# Minibinder mutations against a DUF4157 domain-containing protein

The target is a DUF4157 domain-containing protein from Vibrionaceae.

Target sequence: MINEVSQWIEFTVAQYMPHARKCSELASHLKGYYPEEFLENSYFLVTNDIPKPQIISSDPFLNAFIEMDVDGITYKNLYFVKPHVANNLALHVHELVHVAQWSMLGAQGFITRYISEVGSLGYDKAPLELMAYEIDNKFQSGTEVFDILGIVKQRI

Starting binder sequence: MKLLKIKLTDKDGEILYFRFYKNGDEDYIRKPDPLAFIIVAVLVKILGFTAEATEIDEDDDDDDDR

Modelled complex:
């Protein structure tokens, strides 16, 4: 189960990486928040066609879930964003928290924890997701630069 | 409050749940993380799980044997 999810993600990342941009393009905007080396090893792709596995179902609730419009997706060190939000720096901060979580936990660790949190607590109460929202909210407050990787390491 | 519950059943009858809370008929409290899509789709398409989605009131969420 976990390996098959990870393999799909790795295949997708490899397929799209040649078209991706380096997050170091954001370095002047994210100075002090994320180390430059971290940004140089993180990638994003602006697209209306965010890659997802296709499934077909007669279940109307499952179809609504599958077809849900999402603004961004993080697969390991590559995230996808829709064009209408690609200039929203806080969205990039949010997705980069997920890049850090993937890196620190490893693929098996991240996927296992995600399944456990969303299964038992529900998505809206999942600590992995709440961490990204809390950090991007603090970033938007704009008071002081803070070490995001340090926070992720402490809370993860 | 409404709850979208996705039940995933493997070939041996073992069950996983994913839970997403909604505020009203159309709006999730938070939009689901795309990783939820990936996991559901990989389990169904590659691993042969069956998936059933149900929208219920939070008070009716008594399914717990997961």
């Amino acid at each position: 189960m976990i390996n098959e999810v990870s393999q799909w993600i790795e295949f997708t990342v490899a397929q799209y990486m040649p078209h991706a941009r380096k997050c170091s393009e954001l370095a002047s905007h994210l100075k002090g928040y994320y180390p430059e080396e971290f940004l140089e090893n993180s990638y994003f792709l602006v697209t209306n066609d965010i890659p997802k596995p296709q499934i077909i179902s007669s279940d109307p609730f499952l179809n609504a879930f599958i077809e849900m419009d999402v603004d961004g997706i993080t697969y390991k060190n590559l995230y996808f964003v829709k064009p209408h939000v690609a200039n929203n720096l806080a969205l990039h901060v949010h997705e980069l928290v997920h890049v850090a979580q993937w890196s620190m936990l490893g693929a098996q660790g991240f996927i296992t924890r995600y399944i456990s949190e969303v299964g038992s607590l529900g998505y809206d109460k999942a600590p992995l997701e709440l961490m990204a929202y809390e950090i991007d909210n603090k970033f938007q407050s704009g008071t002081e630069v803070f070490d995001i990787l340090g926070i992720v390491k402490q809370r993860i | 409050m409404k709850l979208l519950k996705i039940k995933l059943t493997d070939k041996d009858g073992e069950i996983l749940y994913f839970r997403f809370y909604k505020n009203g008929d159309e709006d999730y409290i938070r939009k689901p993380d795309p990783l939820a899509f990936i996991i559901v789709a990989v389990l169904v398409k590659i691993l042969g799980f069956t998936a059933e989605a149900t929208e219920i009131d939070e008070d009716d969420d008594d399914d717990d044997d997961r």

Binding has not been measured; every structure and effect described here is a computed prediction.

## The binder's strands, loop and helix

The first candidate puts tyrosine in place of binder Pro32 and tryptophan in place of binder Ala53. Predicted binding is reduced. In the parent sequence, loop residue Pro32 rests on target Phe65 and Met68, and Ala53, in the third strand, lies against target Phe61 and Leu62. The candidate has no reliable pose, so crowding by the larger rings is only a possibility.

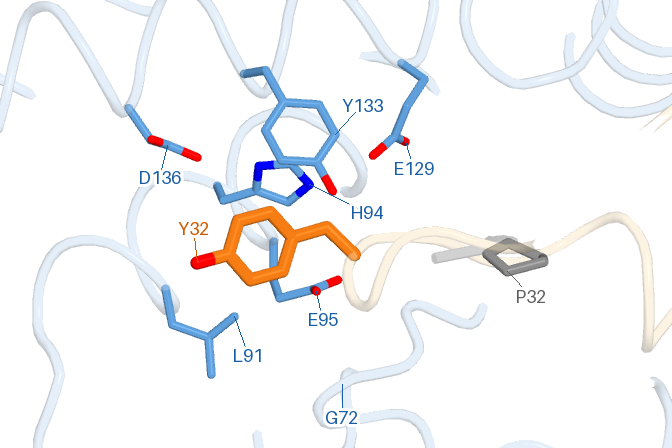
Tyrosine (orange) in place of Pro32 (gray), overlaid on the earlier pose, with target residues including Leu91, His94 and Tyr133 (blue). In every panel, a dashed line is a polar contact in that particular model; a bond that most other predictions lack is treated as absent in the text.

With proline in place of Arg19, tyrosine in place of Ile29 and leucine in place of Arg30, the modelled interaction gets much weaker. Binder Arg19, in the second strand, normally pairs its backbone with target Val118 and Tyr123, while binder Arg30 contacts target Tyr123, Asp124 and Tyr133. Proline lacks an amide hydrogen and could break that pairing, though no dependable complex emerges to show it.

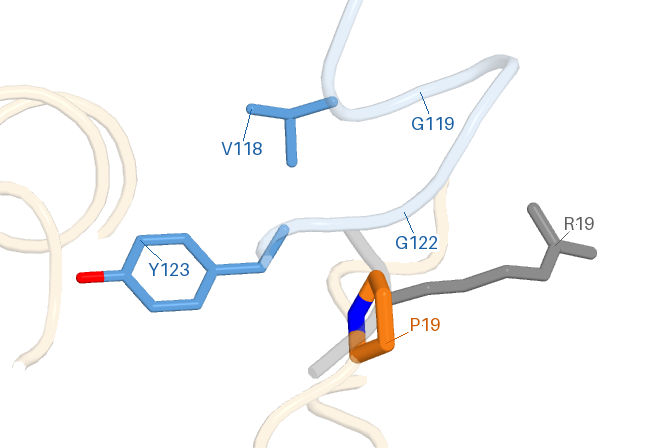
Proline in place of Arg19, with target Val118, Gly119 and Tyr123.

Isoleucine in place of Leu3, with glutamate in place of Lys45, is expected to reduce affinity. Binder position 3 has no lasting contact either way. On the helix, Lys45 only grazes target Gln54 and Ile55, whereas glutamate settles against that isoleucine. These contacts do not explain the loss.

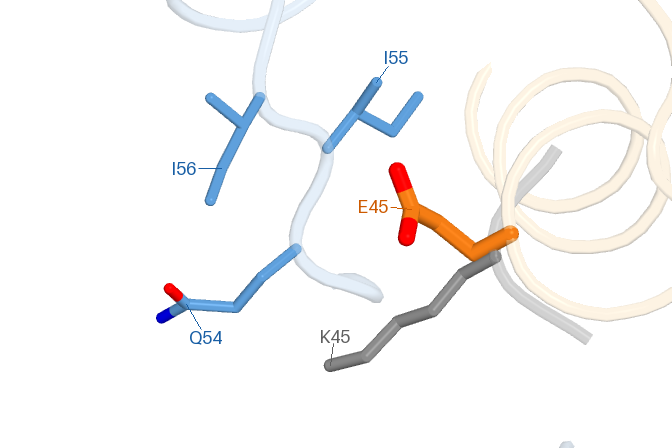
Glutamate in place of Lys45, with target Gln54, Ile55 and Ile56.

Next come tyrosine in place of Leu16 and histidine in place of Leu43. The predicted effect is strongly negative. Both binder leucines lie near target Met1, the helical Leu43 in firmer contact. More polar rings may suit methionine poorly, but the candidate's placement is uncertain.

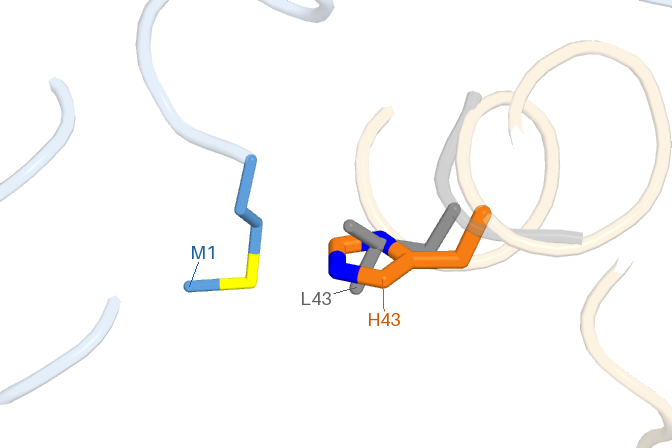
Histidine in place of Leu43, with target Met1.

Valine in place of Phe20 and tryptophan in place of Ala41 sharply reduce predicted binding. The binder's Phe20 spans target Phe65, Val118 and Tyr123, and its Ala41 fits against target Pro53 and Ile55. One site may end up underfilled and the other overfilled; there is no trustworthy pose to check.

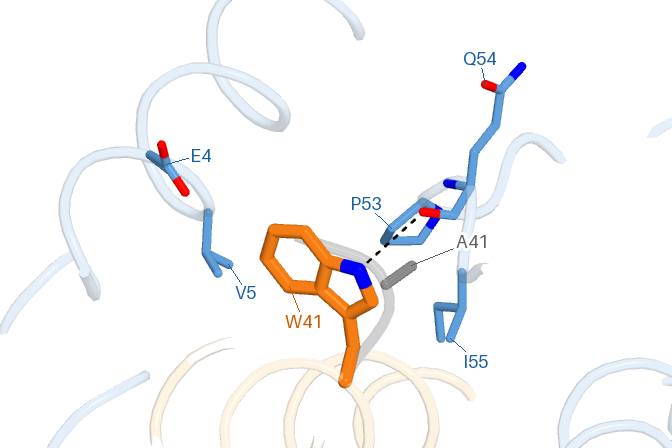
Tryptophan in place of Ala41, with target Pro53, Gln54 and Ile55.

A candidate with leucine in place of Phe18, tyrosine in place of Arg19 and leucine in place of Ile38 is expected to lose much affinity. In the parent sequence, Phe18 touches target Ile115 and Val118, Arg19 makes the backbone pairing, and Ile38 sits among target Trp8, Pro53 and Tyr75. The new arrangement is unresolved, and no single mutation can be blamed.

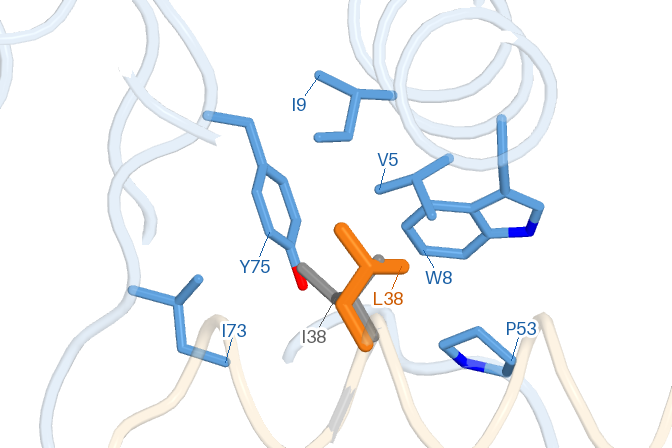
Leucine in place of Ile38, with target Trp8, Pro53 and Tyr75.

For glycine in place of Leu4 and methionine in place of Ile38, the predicted effect is strongly negative. Glycine removes a side chain that meets target Phe65 and may loosen the binder's first strand. Methionine brings a more flexible chain to the site beside target Trp8. Without a credible pose, either could be responsible.

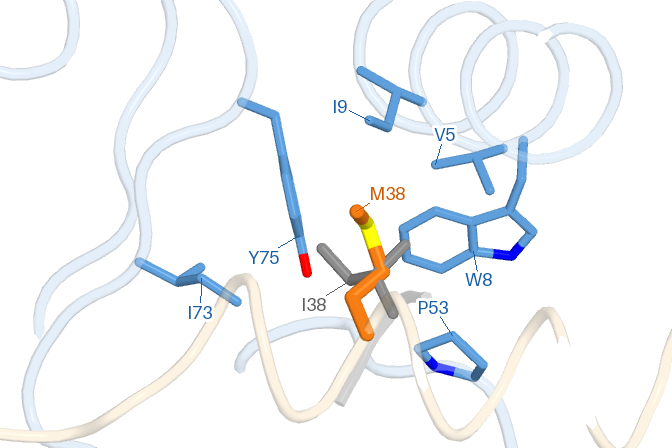
Methionine in place of Ile38, with target Trp8, Ile73 and Tyr75.

## Around target Val118, Asp124 and Phe65

Leucine in place of Phe18 is now paired with glutamate in place of Ile46. Predicted binding is improved, and this becomes the parent sequence. Binder Leu18 keeps target Val118 but gives up Ile115, position 46 makes no persistent contact, and two hydrogen bonds from the binder loop disappear. The contacts leave the gain unexplained, but Leu18 alone seems unlikely to have caused the earlier loss.

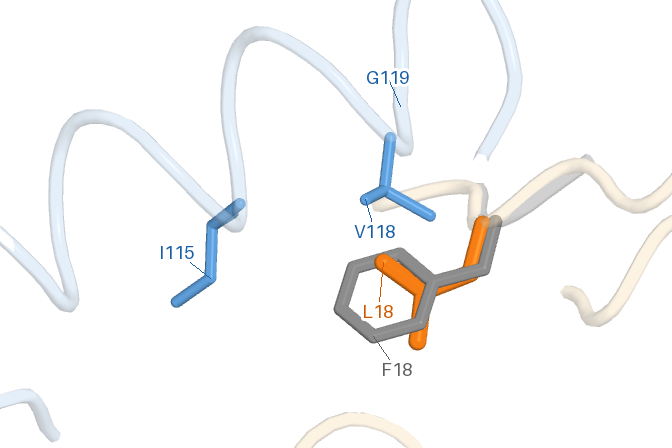
Leucine in place of Phe18, with target Ile115, Val118 and Gly119.

Threonine in place of Tyr17, histidine in place of Phe20 and methionine in place of Pro34 make the modelled interaction far weaker. Binder position 17 stays peripheral, and Met34 keeps target Val70 and Ile73 while adding Lys52. Binder His20, however, trades target Phe65, Val118 and Tyr123 for Met68. Losing that hydrophobic bridge is a plausible cause.

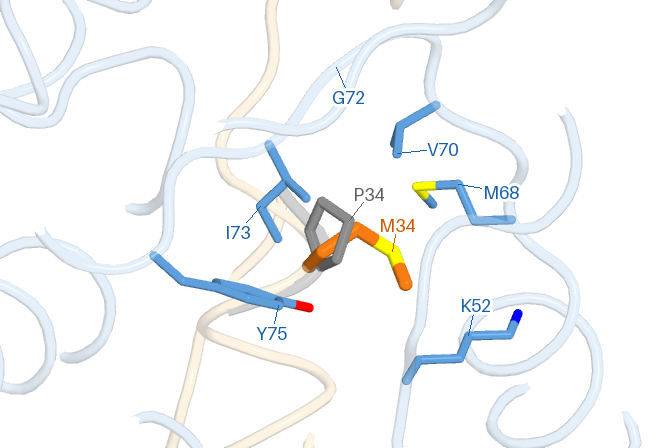
Methionine in place of Pro34, with target Lys52, Val70 and Ile73.

With isoleucine in place of Pro34 and phenylalanine in place of Ala53, predicted binding is reduced. Binder Ile34 only brushes target Val70 and Ile73, where proline sits snugly at the start of the helix. Binder Phe53 reaches target Phe65 but loses a backbone hydrogen bond to target Asp59, and binder Leu4 leaves that phenylalanine. The added ring apparently does not offset these losses.

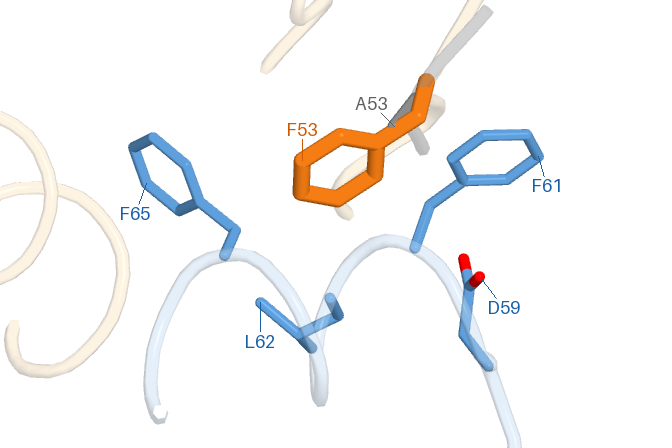
Phenylalanine in place of Ala53, with target Asp59, Phe61, Leu62 and Phe65.

Arginine in place of Tyr21 and isoleucine in place of Val42 are expected to enhance affinity, and both are carried forward. Binder Tyr21 lies against target Gly122, Asp124 and Lys125. Arginine forms a salt bridge with target Asp124 and a hydrogen bond to the backbone of target Leu121, despite the nearby lysine. Binder Ile42 retains target Glu4, Val5 and Trp8 and also reaches Pro53. Charge pairing, fuller packing or both may contribute.

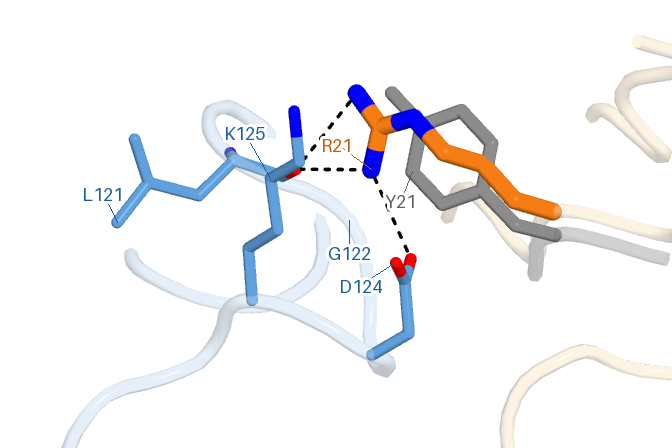
Arginine in place of Tyr21, with target Leu121, Asp124 and Lys125.

The next candidate has glutamate in place of Phe20 and isoleucine in place of Asp33. Predicted binding falls steeply. Both original residues contact target Tyr123, and no convincing pose remains. Removing binder Asp33 might ease repulsion from target Glu129, but placing a charge in the phenylalanine's hydrophobic site is probably costly.

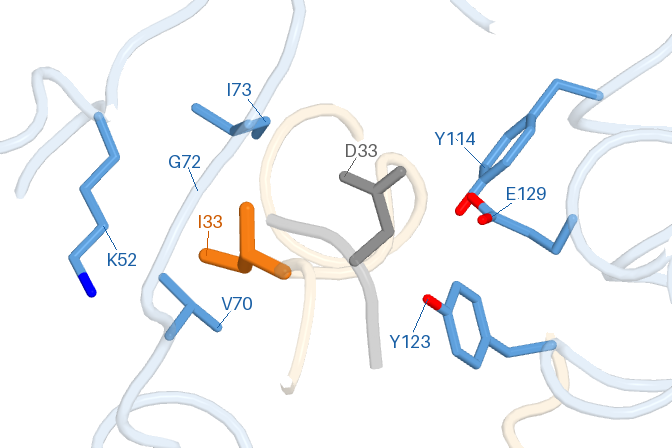
Isoleucine in place of Asp33, with target Tyr114, Tyr123 and Glu129.

Methionine in place of Arg19, together with tyrosine in place of Ile39, greatly weakens the modelled interaction. The binder gives up the arginine that hydrogen-bonds to the backbone of target Gly119. Tyrosine may also be too large where binder Ile39 meets target Val5, Tyr114 and Ile115. The structure is too uncertain to separate these ideas.

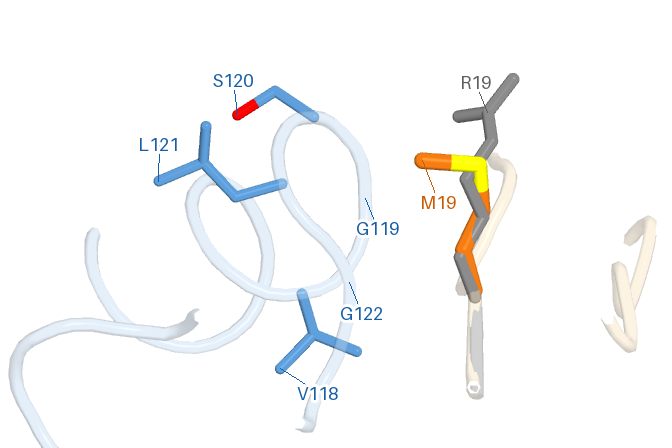
Methionine in place of Arg19, with target Val118, Gly119 and Ser120.

## The loop-to-helix junction, near target Ile73 and His94

Serine in place of Pro32, leucine in place of Phe37 and tyrosine in place of Ile38 have a positive predicted effect, and all three enter the parent sequence. Binder Ser32 leaves target Phe65 and Met68 to lie loosely near target His94. Binder Leu37 takes up those two residues, keeping target Ile66 and releasing Lys52, Pro53 and Ile55. Binder Tyr38 exchanges target Trp8, Pro53 and Tyr75 for Lys52 and Ile73. This looks like a joint repacking, perhaps allowed by a more flexible loop, with no one mutation earning the credit.

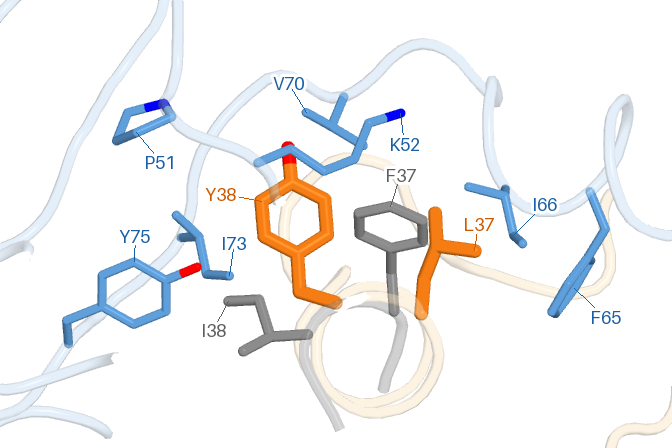
Tyrosine in place of Ile38 and leucine in place of Phe37, with target Lys52, Phe65, Ile66 and Ile73.

With phenylalanine in place of Tyr28, tyrosine in place of Asp33 and histidine in place of Pro34, predicted binding is greatly reduced. In the current parent sequence, Asp33 hydrogen-bonds to target His94, His98 and Tyr133. Tyrosine loses this polar network, which may matter more than the repulsion it removes. Binder position 28 also loses target Phe65, and position 34 loses target Ile73.

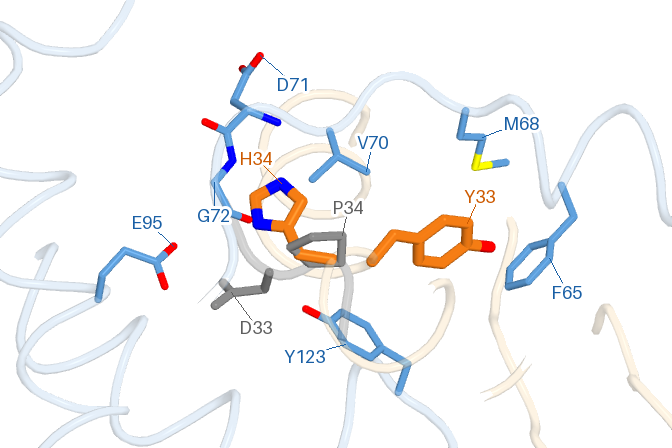
Tyrosine in place of Asp33 and histidine in place of Pro34, with the old binder overlaid on the new pose near target Val70, Glu95 and Tyr123.

Tyrosine in place of Ile39 and tryptophan in place of Ala53 are expected to reduce affinity severely. Binder Ile39 contacts target Tyr114 and Ile115, and binder Ala53 contacts target Phe61. The candidate cannot be placed reliably. Each mutation has appeared in an earlier setback, suggesting limited room, though neither is tested alone.

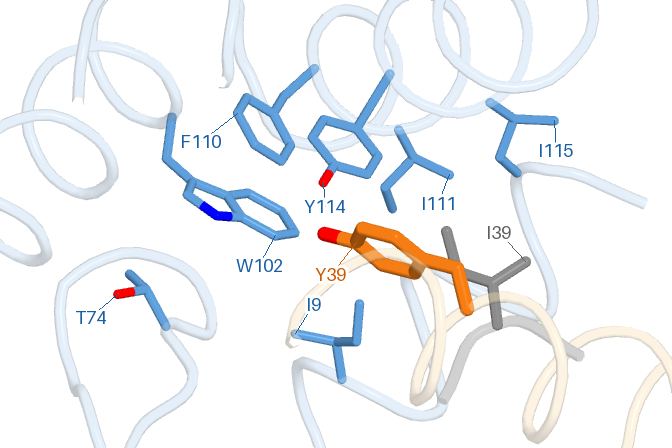
Tyrosine in place of Ile39, with target Phe110, Tyr114 and Ile115.

Given lysine in place of Asp33 and glutamate in place of Ile42, the modelled interaction gets much weaker. Lysine might seem suited to target Glu95 and Glu129, yet it rests on target Val70 and the aspartate's hydrogen bonds vanish. Binder Glu42 gains a hydrogen bond to target Trp8 but loses nonpolar contact with target Val5 and Pro53.

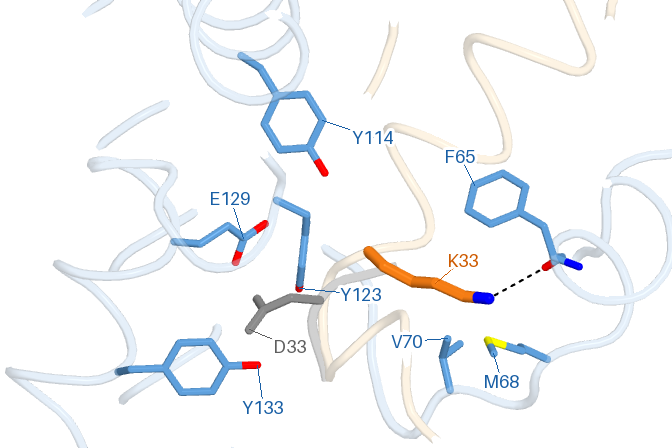
Lysine in place of Asp33, with target Val70, Tyr123 and Glu129.

Another candidate carries lysine in place of Tyr28, alanine in place of Tyr38 and methionine in place of Ile39. The predicted effect is strongly negative. Binder Lys28 lets go of target Phe65, Ala38 touches target Tyr75 instead of Lys52 and Ile73, and Met39 swaps target Ile115 for Val5 and Ile111. The loss of two aromatic surfaces may explain the drop.

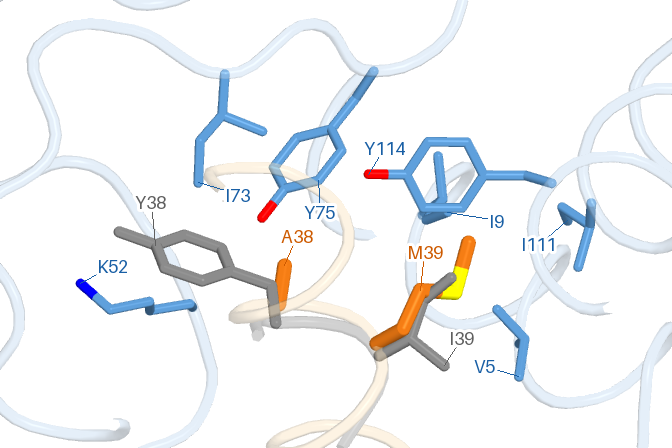
Alanine in place of Tyr38 and methionine in place of Ile39, with target Lys52, Ile73, Tyr75 and Tyr114.

Tyrosine in place of Arg21 and proline in place of Ser32 restore two starting residues, and predicted binding is greatly reduced. Binder Tyr21 forfeits the salt bridge to target Asp124. Binder Pro32 gains contact with target Leu91, His94 and Tyr133 and a backbone hydrogen bond to target Gly72, but neighbouring Lys31 loses its hold on target Val70 and Asp71. The new contacts apparently do not compensate.

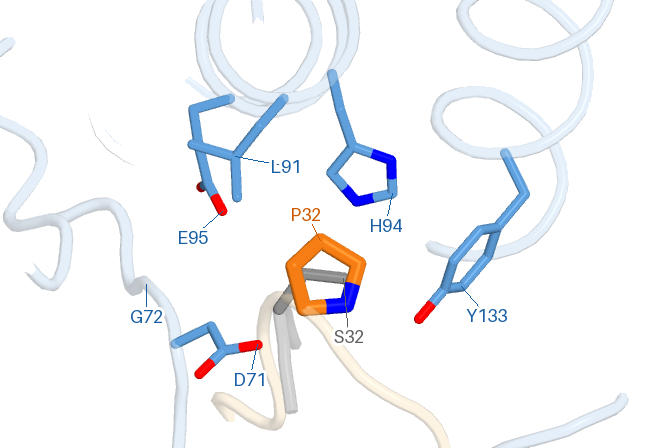
Proline in place of Ser32, with target Gly72, Leu91, His94 and Tyr133.

## The whole interface

The best design combines Leu18, Arg21, Ser32, Leu37, Tyr38, Ile42 and Glu46. Its predicted binding is greatly improved over the start, and its interface is modelled with confidence.

Final binder sequence: MKLLKIKLTDKDGEILYLRFRKNGDEDYIRKSDPLALYIVAILVKELGFTAEATEIDEDDDDDDDR

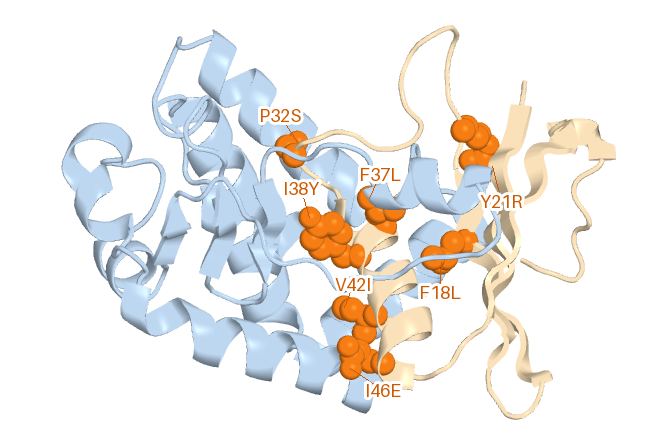
The final complex, with the target pale blue, the binder pale orange and the mutated side chains as orange spheres.

Because mutations come in groups, preferences at single positions are inferences. Along the binder's second strand and the adjoining loop, the predictions favor backbone pairing from Arg19 to target Val118 and Tyr123, a hydrophobic ring at position 20 reaching target Phe65, and arginine at 21 facing target Asp124. Further along, they favor serine at 32 and an aspartate at 33 that hydrogen-bonds to target His94, His98 and Tyr133.

On the binder helix, they favor proline at 34, leucine at 37 against target Phe65 and Met68, and tyrosine at 38 against target Lys52 and Ile73. Isoleucine at 39 suits target Tyr114 and Ile115, alanine at 41 suits target Pro53 and Ile55, and isoleucine at 42 suits target Val5 and Trp8. The predictions disfavor binders with proline at 19, small or polar residues at 20, replacements for Asp33 or Pro34, a charge at 42, or bulky rings at 39, 41 and 53.